# Designing a nanobody against nucleoside 2-deoxyribosyltransferase

The target is nucleoside 2-deoxyribosyltransferase from Gammaproteobacteria.

Target sequence: MKRIYLAGPEVFLSDAVSIGDQKKKICEAYGFEGIFPLDNILELNEPSPQQNGLKIGRANEELIESCDIVIANMTPFRGASCDVGTAYEMGFGKALGKTVLAYSNNSDLFLKRNLDQLPNAKQVDEQTYVDGIGMTLENFGLIDNLMLDNAVSGPIELENVGVFYDQTDVYRNLRAFIRCLEQLKNDAKAA

Starting nanobody, numbered sequentially like the target: EVQLVESGGGVVQPGGSLRLSCAASGSISSFNVWAWYRQAPGKQRELVALITIGSSTDSADSVKGRFTISRVNAKDTVYLQMNSLRPEDTALYYCYMLQIFETGVEEYWGQGTLVTVSS

The predicted pose of the binder on its target:
Amino acid sequence: MKRIYLAGPEVFLSDAVSIGDQKKKICEAYGFEGIFPLDNILELNEPSPQQNGLKIGRANEELIESCDIVIANMTPFRGASCDVGTAYEMGFGKALGKTVLAYSNNSDLFLKRNLDQLPNAKQVDEQTYVDGIGMTLENFGLIDNLMLDNAVSGPIELENVGVFYDQTDVYRNLRAFIRCLEQLKNDAKAA
Amino acid sequence: EVQLVESGGGVVQPGGSLRLSCAASGSISSFNVWAWYRQAPGKQRELVALITIGSSTDSADSVKGRFTISRVNAKDTVYLQMNSLRPEDTALYYCYMLQIFETGVEEYWGQGTLVTVSS
């Protein structure tokens, strides 16, 4: 049974354990073993909180090494881009030769999300935008930073989840995640 | 609540065939996964075959080329065609289905149907 590391900002939700359990159950129903980072039992008794944080980081790298696949929730988190921890995990998995799949519950292109957050951004020619201090914005028609899009082995699965009263619901939607699992089943069939 | 009822189990000789059926008490066309599991005495329950809503199918290596899962939405029924049966296929066979919601999942299990392969 292939093992899937479930990367994403869900670990920061107040109900993270419940969301992780749901994703693991879905993985199992698809014939995979889902690995959620919070499942790792660690003693966080280091002399400092900094050392505890680094201990968690090393443990997560070991989990990724033990998996065959990384599925990353790239839904923009605390900005226009993917959670930086998730982005690191995608790159780490790719470098180890793991299959990296990803999804986002925001279907806007990276440029649009940056422009939405940068009111002083300007278009300076047909394809070039700059921010309010003159630094260029990526404009390759990609979902996120080109390094993240490049890390993904197949198409990035997209949803456009509306946010009404609970802004954290965008991180919980499972439809694009399920399509990542469908992608894995289709790829295995083609192999 | 959807209930699953398996049928078609029985005693068959090695090399024989059986077809298992799983009838659902309600609509299953919008579910995400339809599957068969089996459990032999003293062993862990194992996946035999599955279909996903994306129409992908998969099966355990031990049954590839011999077992075929199918579903007929109009009948709310899932089938397992078992050919070239072997004594090691002797087990209790369970129908399983998964329905996924935005906020959760629901699993459905049948009670099982016994398949015995013996001379």

All structures and binding outcomes here are computer predictions, not measurements.

## CDR2 and its neighbouring loops

Would you say that L50V, in the binder's CDR2, raises binding? Prediction: it doesn't; it lowers it sharply. L50 rests against target Y30 and K185, and the variant has no reliable bound structure. The shorter valine may fail to reach them.

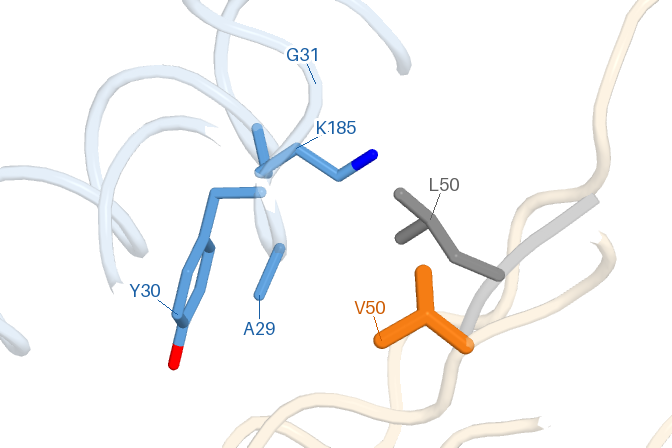
L50V near target Y30 and K185, with the old side chain gray, the new one orange and target residues blue. Dashes in these pictures mark polar contacts in a single prediction; the text counts only contacts that most of the models share.

Does the D58N variant enhance binding? Prediction: no, it greatly reduces it. Binder D58 lies against target K185 and forms a salt bridge with it, whereas the variant cannot be placed with confidence. Asparagine is similar in size but neutral, which suggests that the charge matters.

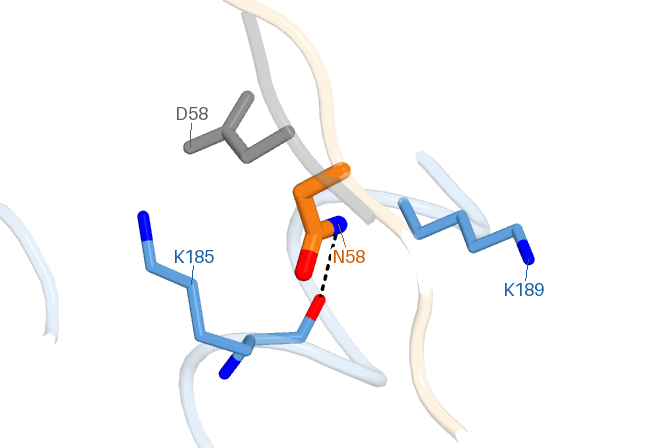
D58N near target K185 and K189.

Do V33G, S56T, Y96V and F101N together hurt binding? Prediction: yes, badly. Originally V33 touches target A29 and Y30, Y96 touches A29, S56 meets K185 and hydrogen-bonds to N186, and F101 grazes L174. No dependable complex emerges. Lost nonpolar surface is a plausible cause, but no single replacement can be blamed.

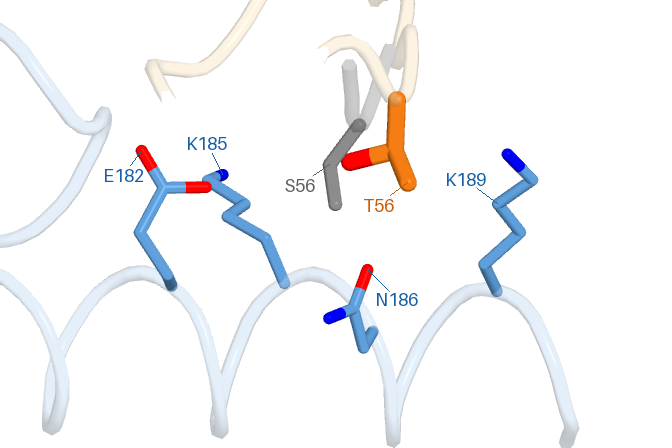
S56T, laid onto the earlier design's pose, near target E182, K185, N186 and K189.

Does I100F, in CDR3, favour binding or disfavour it? Prediction: it strongly disfavours it. I100 nestles among target I26, L174 and I178. Phenylalanine is also hydrophobic, yet the variant's placement is uncertain, so its ring may be too bulky here.

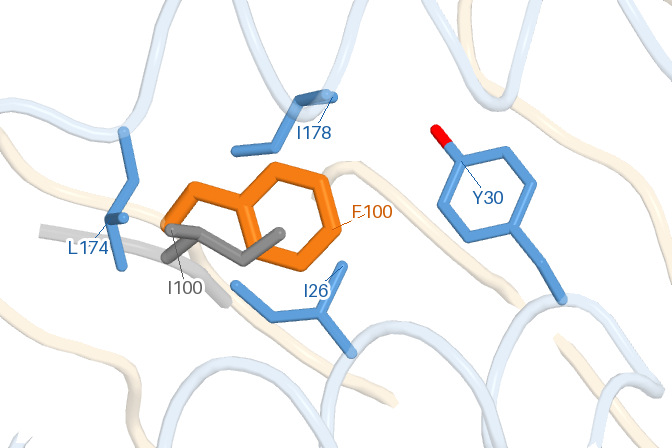
I100F among target I26, Y30, L174 and I178.

If we make T52L, I53P, S56N and D58E, do we lose affinity? Prediction: yes, affinity falls steeply. Leucine cannot supply T52's side-chain hydrogen bond to target E182, and proline may distort the loop where I53 brushes that residue. Both binder contacts at 56 and 58 with target K185 are also in play. Without a credible complex, the causes stay entangled.

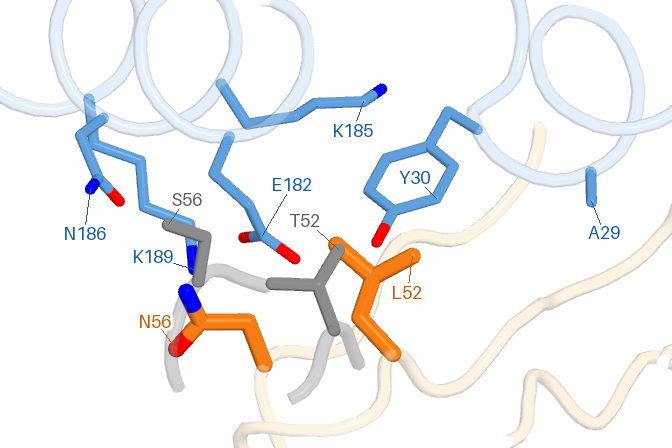
T52L and S56N near target Y30, E182, K185 and N186.

Would you say that D58E alone raises binding? Prediction: it doesn't; it lowers it greatly. Glutamate keeps the salt bridge to target K185 but no longer packs against it, and binder V105 loses touch with target K25. Charge seems insufficient, and the extra length may shift the binder.

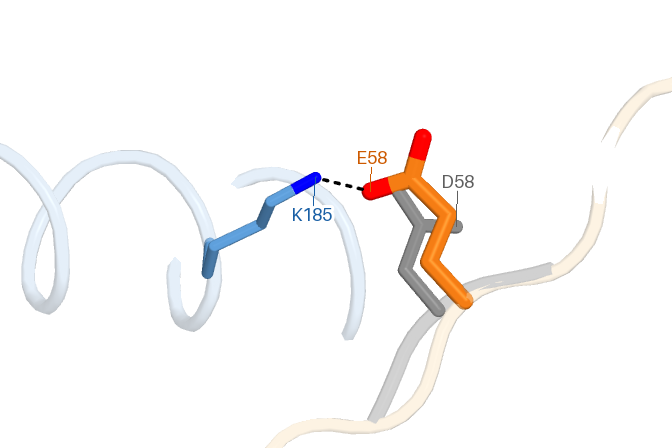
D58E beside target K185.

## CDR3 and the edges of the site

Does the V105I variant, in CDR3, enhance binding? Prediction: yes, it does. Both side chains lie against target K25 and I26, and isoleucine's extra carbon may fill the space better. Elsewhere, binder E102 gains packing against target R175, while T52 loses its packing against E182. This becomes the best design so far.

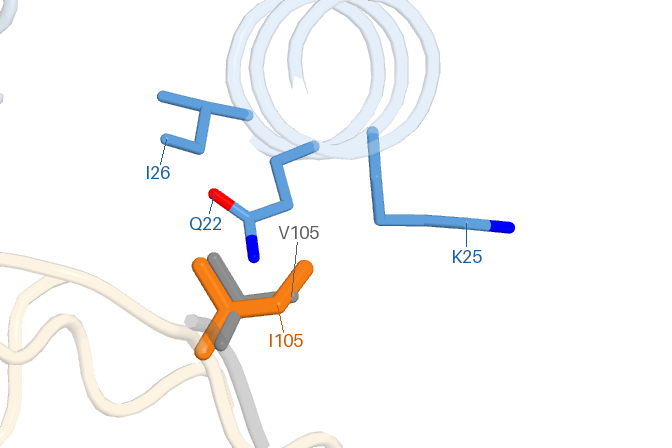
V105I beside target Q22, K25 and I26.

Do F31D, G54R, F101Y and E102D together hurt binding? Prediction: no, they help. F31 has no lasting contact, whereas D31 forms a salt bridge with target R175. D102 keeps E102's bridge to R175 and backbone bond to target L174, but drops its hydrogen bond to N173.

Binder R54 retains glycine's backbone bond to target E182 and adds packing against E182 and R179, despite sharing R179's charge. Y101, like F101, hardly touches the target. Binder I53 gains a backbone bond to E182, while S56, Y96 and I100 each lose some packing. The replacements share the credit, and all are carried forward.

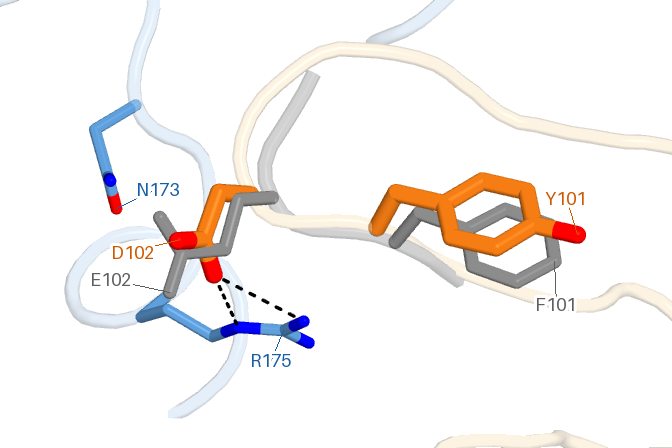
E102D and F101Y near target N173 and R175.

## CDR2 along the target helix

Does I53K favour binding or disfavour it? Prediction: it heavily disfavours it compared with the best design so far. Binder residues 53 and 54 both lose their backbone hydrogen bonds to target E182. Lysine might seem a natural partner for that glutamate, but it only skims it and may disturb the loop.

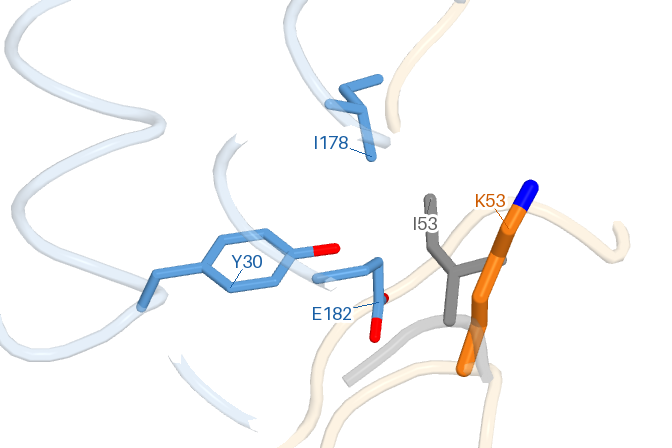
I53K near target Y30, I178 and E182.

If we make S56R, do we lose affinity? Prediction: no, affinity is kept, with no clear gain. S56 now only brushes the target. Arginine adds a salt bridge to target E182 and leans on K185 and N186, but burying charge near a lysine may offset the benefit. Serine stays.

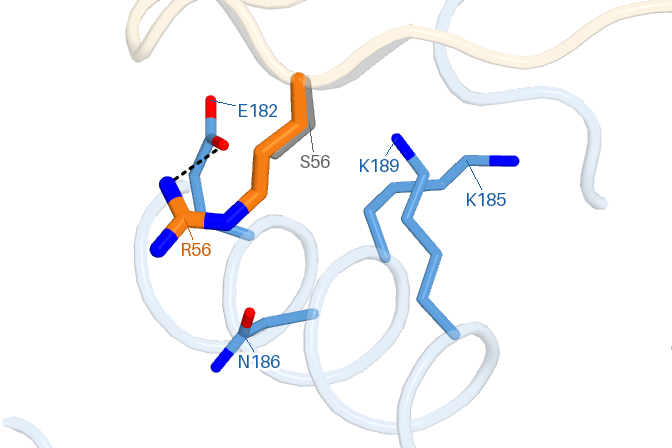
S56R near target E182, K185, N186 and K189.

Would you say that D58W raises binding? Prediction: it doesn't; it lowers it markedly. Tryptophan rests against target K185 but cannot form aspartate's salt bridge. Binder V33 and I100 also lose contact with target A29 and I26, respectively. Again, this spot appears to need a short acid.

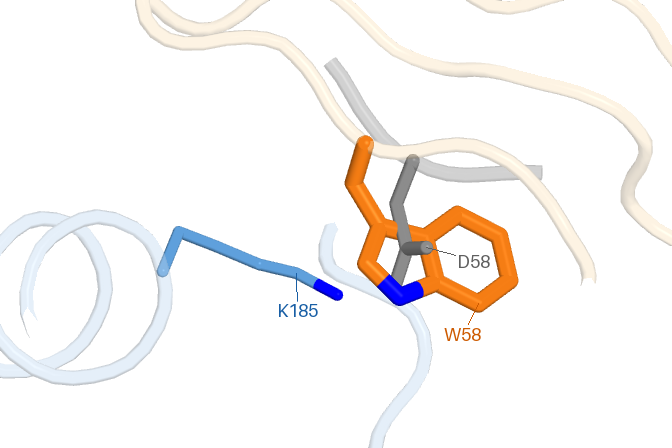
D58W beside target K185.

## The loops around target I26, A29 and Y30

Does the variant with S29H, S56N, Y101F and I105V enhance binding? Prediction: no, binding is essentially unaltered. Binder position 29 stays clear of the target, and 101 stays marginal. N56 hydrogen-bonds to target E182 and touches K185, while V105 keeps target Q22 and I26 but lets go of K25. Gains and losses may cancel, and none of these replacements is kept.

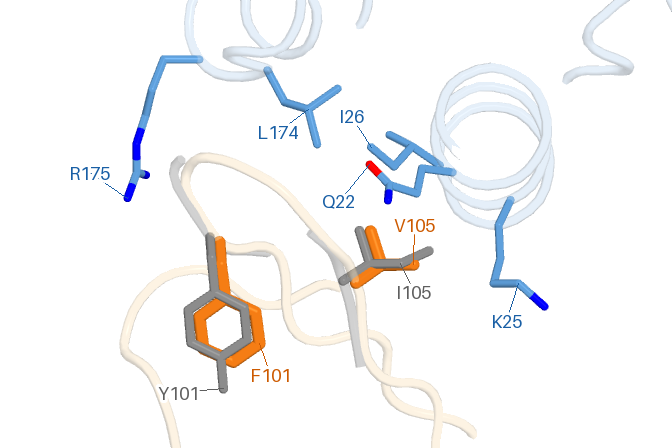
I105V and Y101F near target Q22, K25, I26, L174 and R175.

Does V33M, in CDR1, hurt binding? Prediction: yes, it does. Methionine contacts target A29 and Y30 just as valine does. CDR2 gains some packing, but binder L98, I100 and T103 lose their contacts with target A29, I26 and R172, respectively. The longer side chain may nudge CDR3 away.

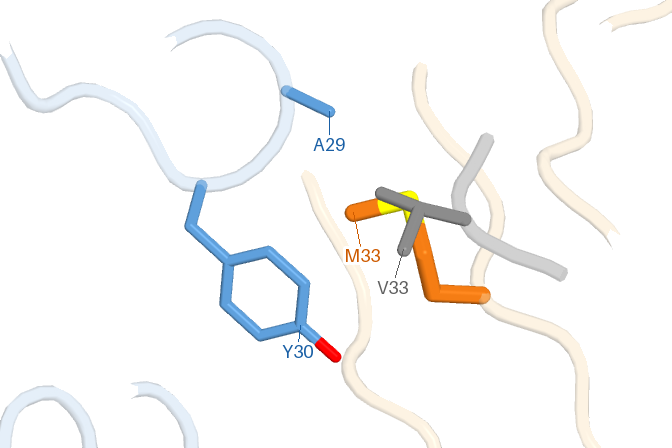
V33M against target A29 and Y30.

Do D58V, L98F, Y101R and D102N together favour binding or disfavour it? Prediction: they strongly disfavour it. V58 and N102 give up the salt bridges to target K185 and R175. F98 keeps target I26 but trades A29 for Y30 and I178, and R101 scarcely reaches N173. Binder T52 and R54 also lose their hydrogen bonds to target E182. New CDR3 contacts apparently cannot compensate, though no replacement is isolated.

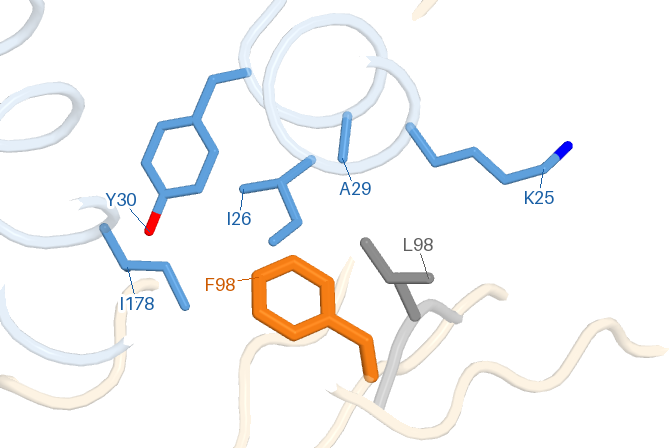
L98F among target I26, A29, Y30 and I178.

If we make L50Y, T52V, S55A and D102N, do we lose affinity? Prediction: yes, a great deal, and no trustworthy complex is found. Tyrosine may crowd target Y30 and K185, valine lacks T52's hydroxyl for bonding to E182, and asparagine lacks D102's charge for R175. Binder S55 has no regular contact to lose. Their separate effects are unknown.

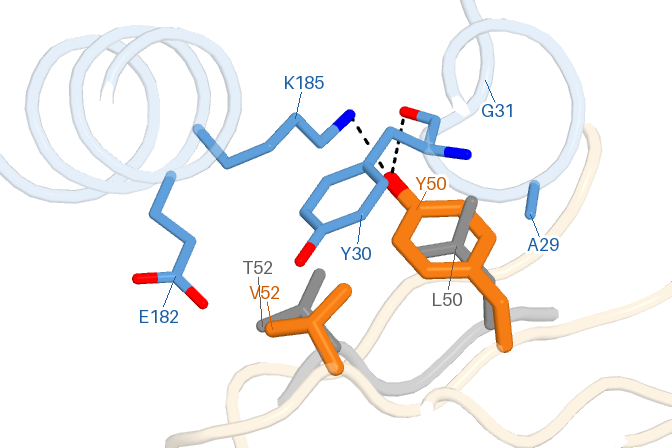
L50Y and T52V near target Y30, E182 and K185.

## Around target R175, E182 and K185

Would you say that D31N, R54Y, Y96N and Y101L together raise binding? Prediction: they don't; they lower it sharply. N31 loses the salt bridge to target R175, and Y54 keeps E182 but leaves R179. The faint contacts at binder positions 96 and 101 vanish, as does D102's backbone bond to target L174. A looser hold around R175 may contribute.

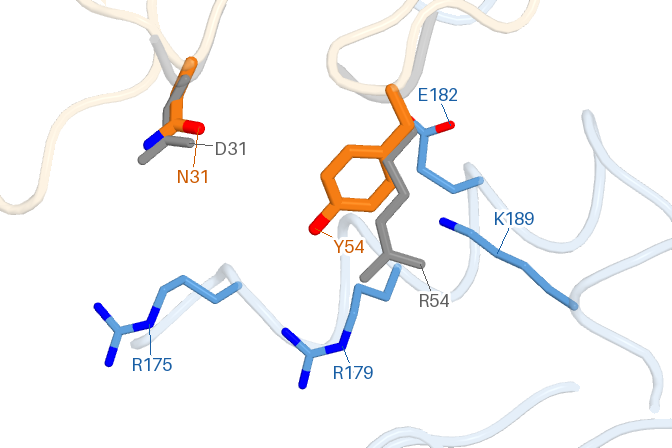
R54Y and D31N near target R175, R179 and E182.

Does the D102H variant enhance binding? Prediction: no, it reduces it. Histidine preserves the backbone bond to target L174, and both touches and hydrogen-bonds to R175, but the salt bridge is gone. This suggests that R175 prefers a negative partner.

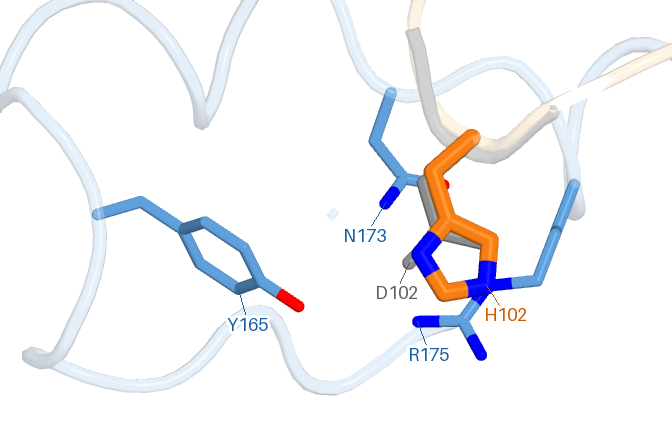
D102H near target Y165, N173 and R175.

Does S56I hurt binding? Prediction: no, it helps. Where serine makes only glancing contact, isoleucine settles against target K185 and N186. Arginine reaches these residues too without a gain, so the advantage may lie in covering their carbon atoms with an uncharged side chain. The replacement is kept.

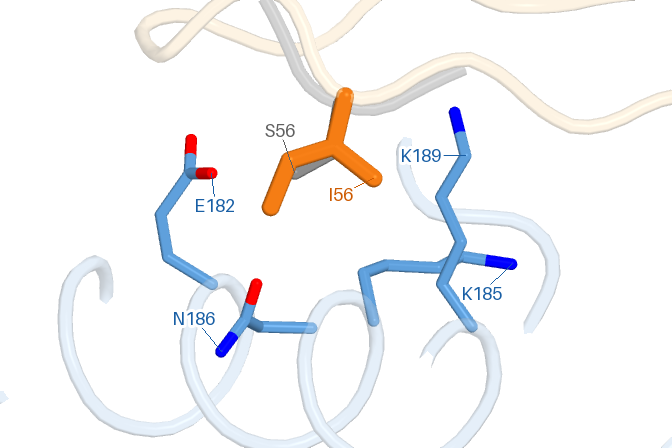
S56I near target E182, K185, N186 and K189.

## What the target wants

The best design overall carries F31D, G54R, S56I, F101Y, E102D and V105I. Its modelled interface is confident, and it is predicted to bind far better than the start.

Final sequence: EVQLVESGGGVVQPGGSLRLSCAASGSISSDNVWAWYRQAPGKQRELVALITIRSITDSADSVKGRFTISRVNAKDTVYLQMNSLRPEDTALYYCYMLQIYDTGIEEYWGQGTLVTVSS

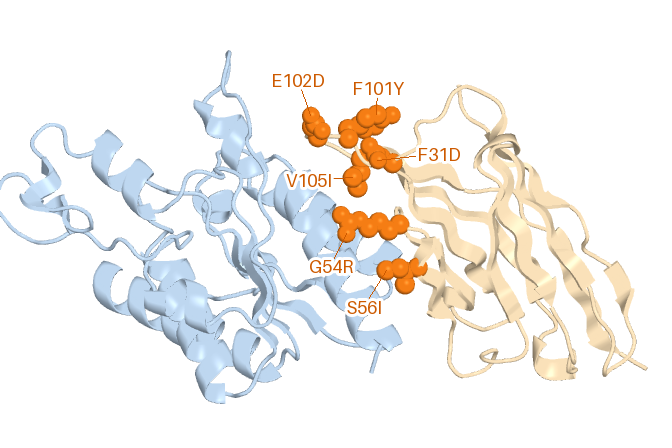
The final complex, with the target pale blue, the binder pale orange and side chains that differ from the start as orange spheres.

The predictions favour medium-sized aliphatic side chains over target I26, A29, Y30 and I178, supplied by binder V33, L50, L98 and I100. Isoleucine suits binder position 105, against target Q22, K25 and I26, and position 56, against K185 and N186.

Around this core, they favour acids facing the target's basic residues: binder D58 at K185, and D31 and D102 at R175, alongside the untested E107 at K25. Target E182 is held by binder T52 and the backbone of I53 and R54. The evidence for D31 and R54 comes only from combined replacements.

The predictions argue against enlarging binder positions 33 or 100, shortening 50, placing lysine at 53, neutralising 102, or exchanging aspartate at 58, even for glutamate.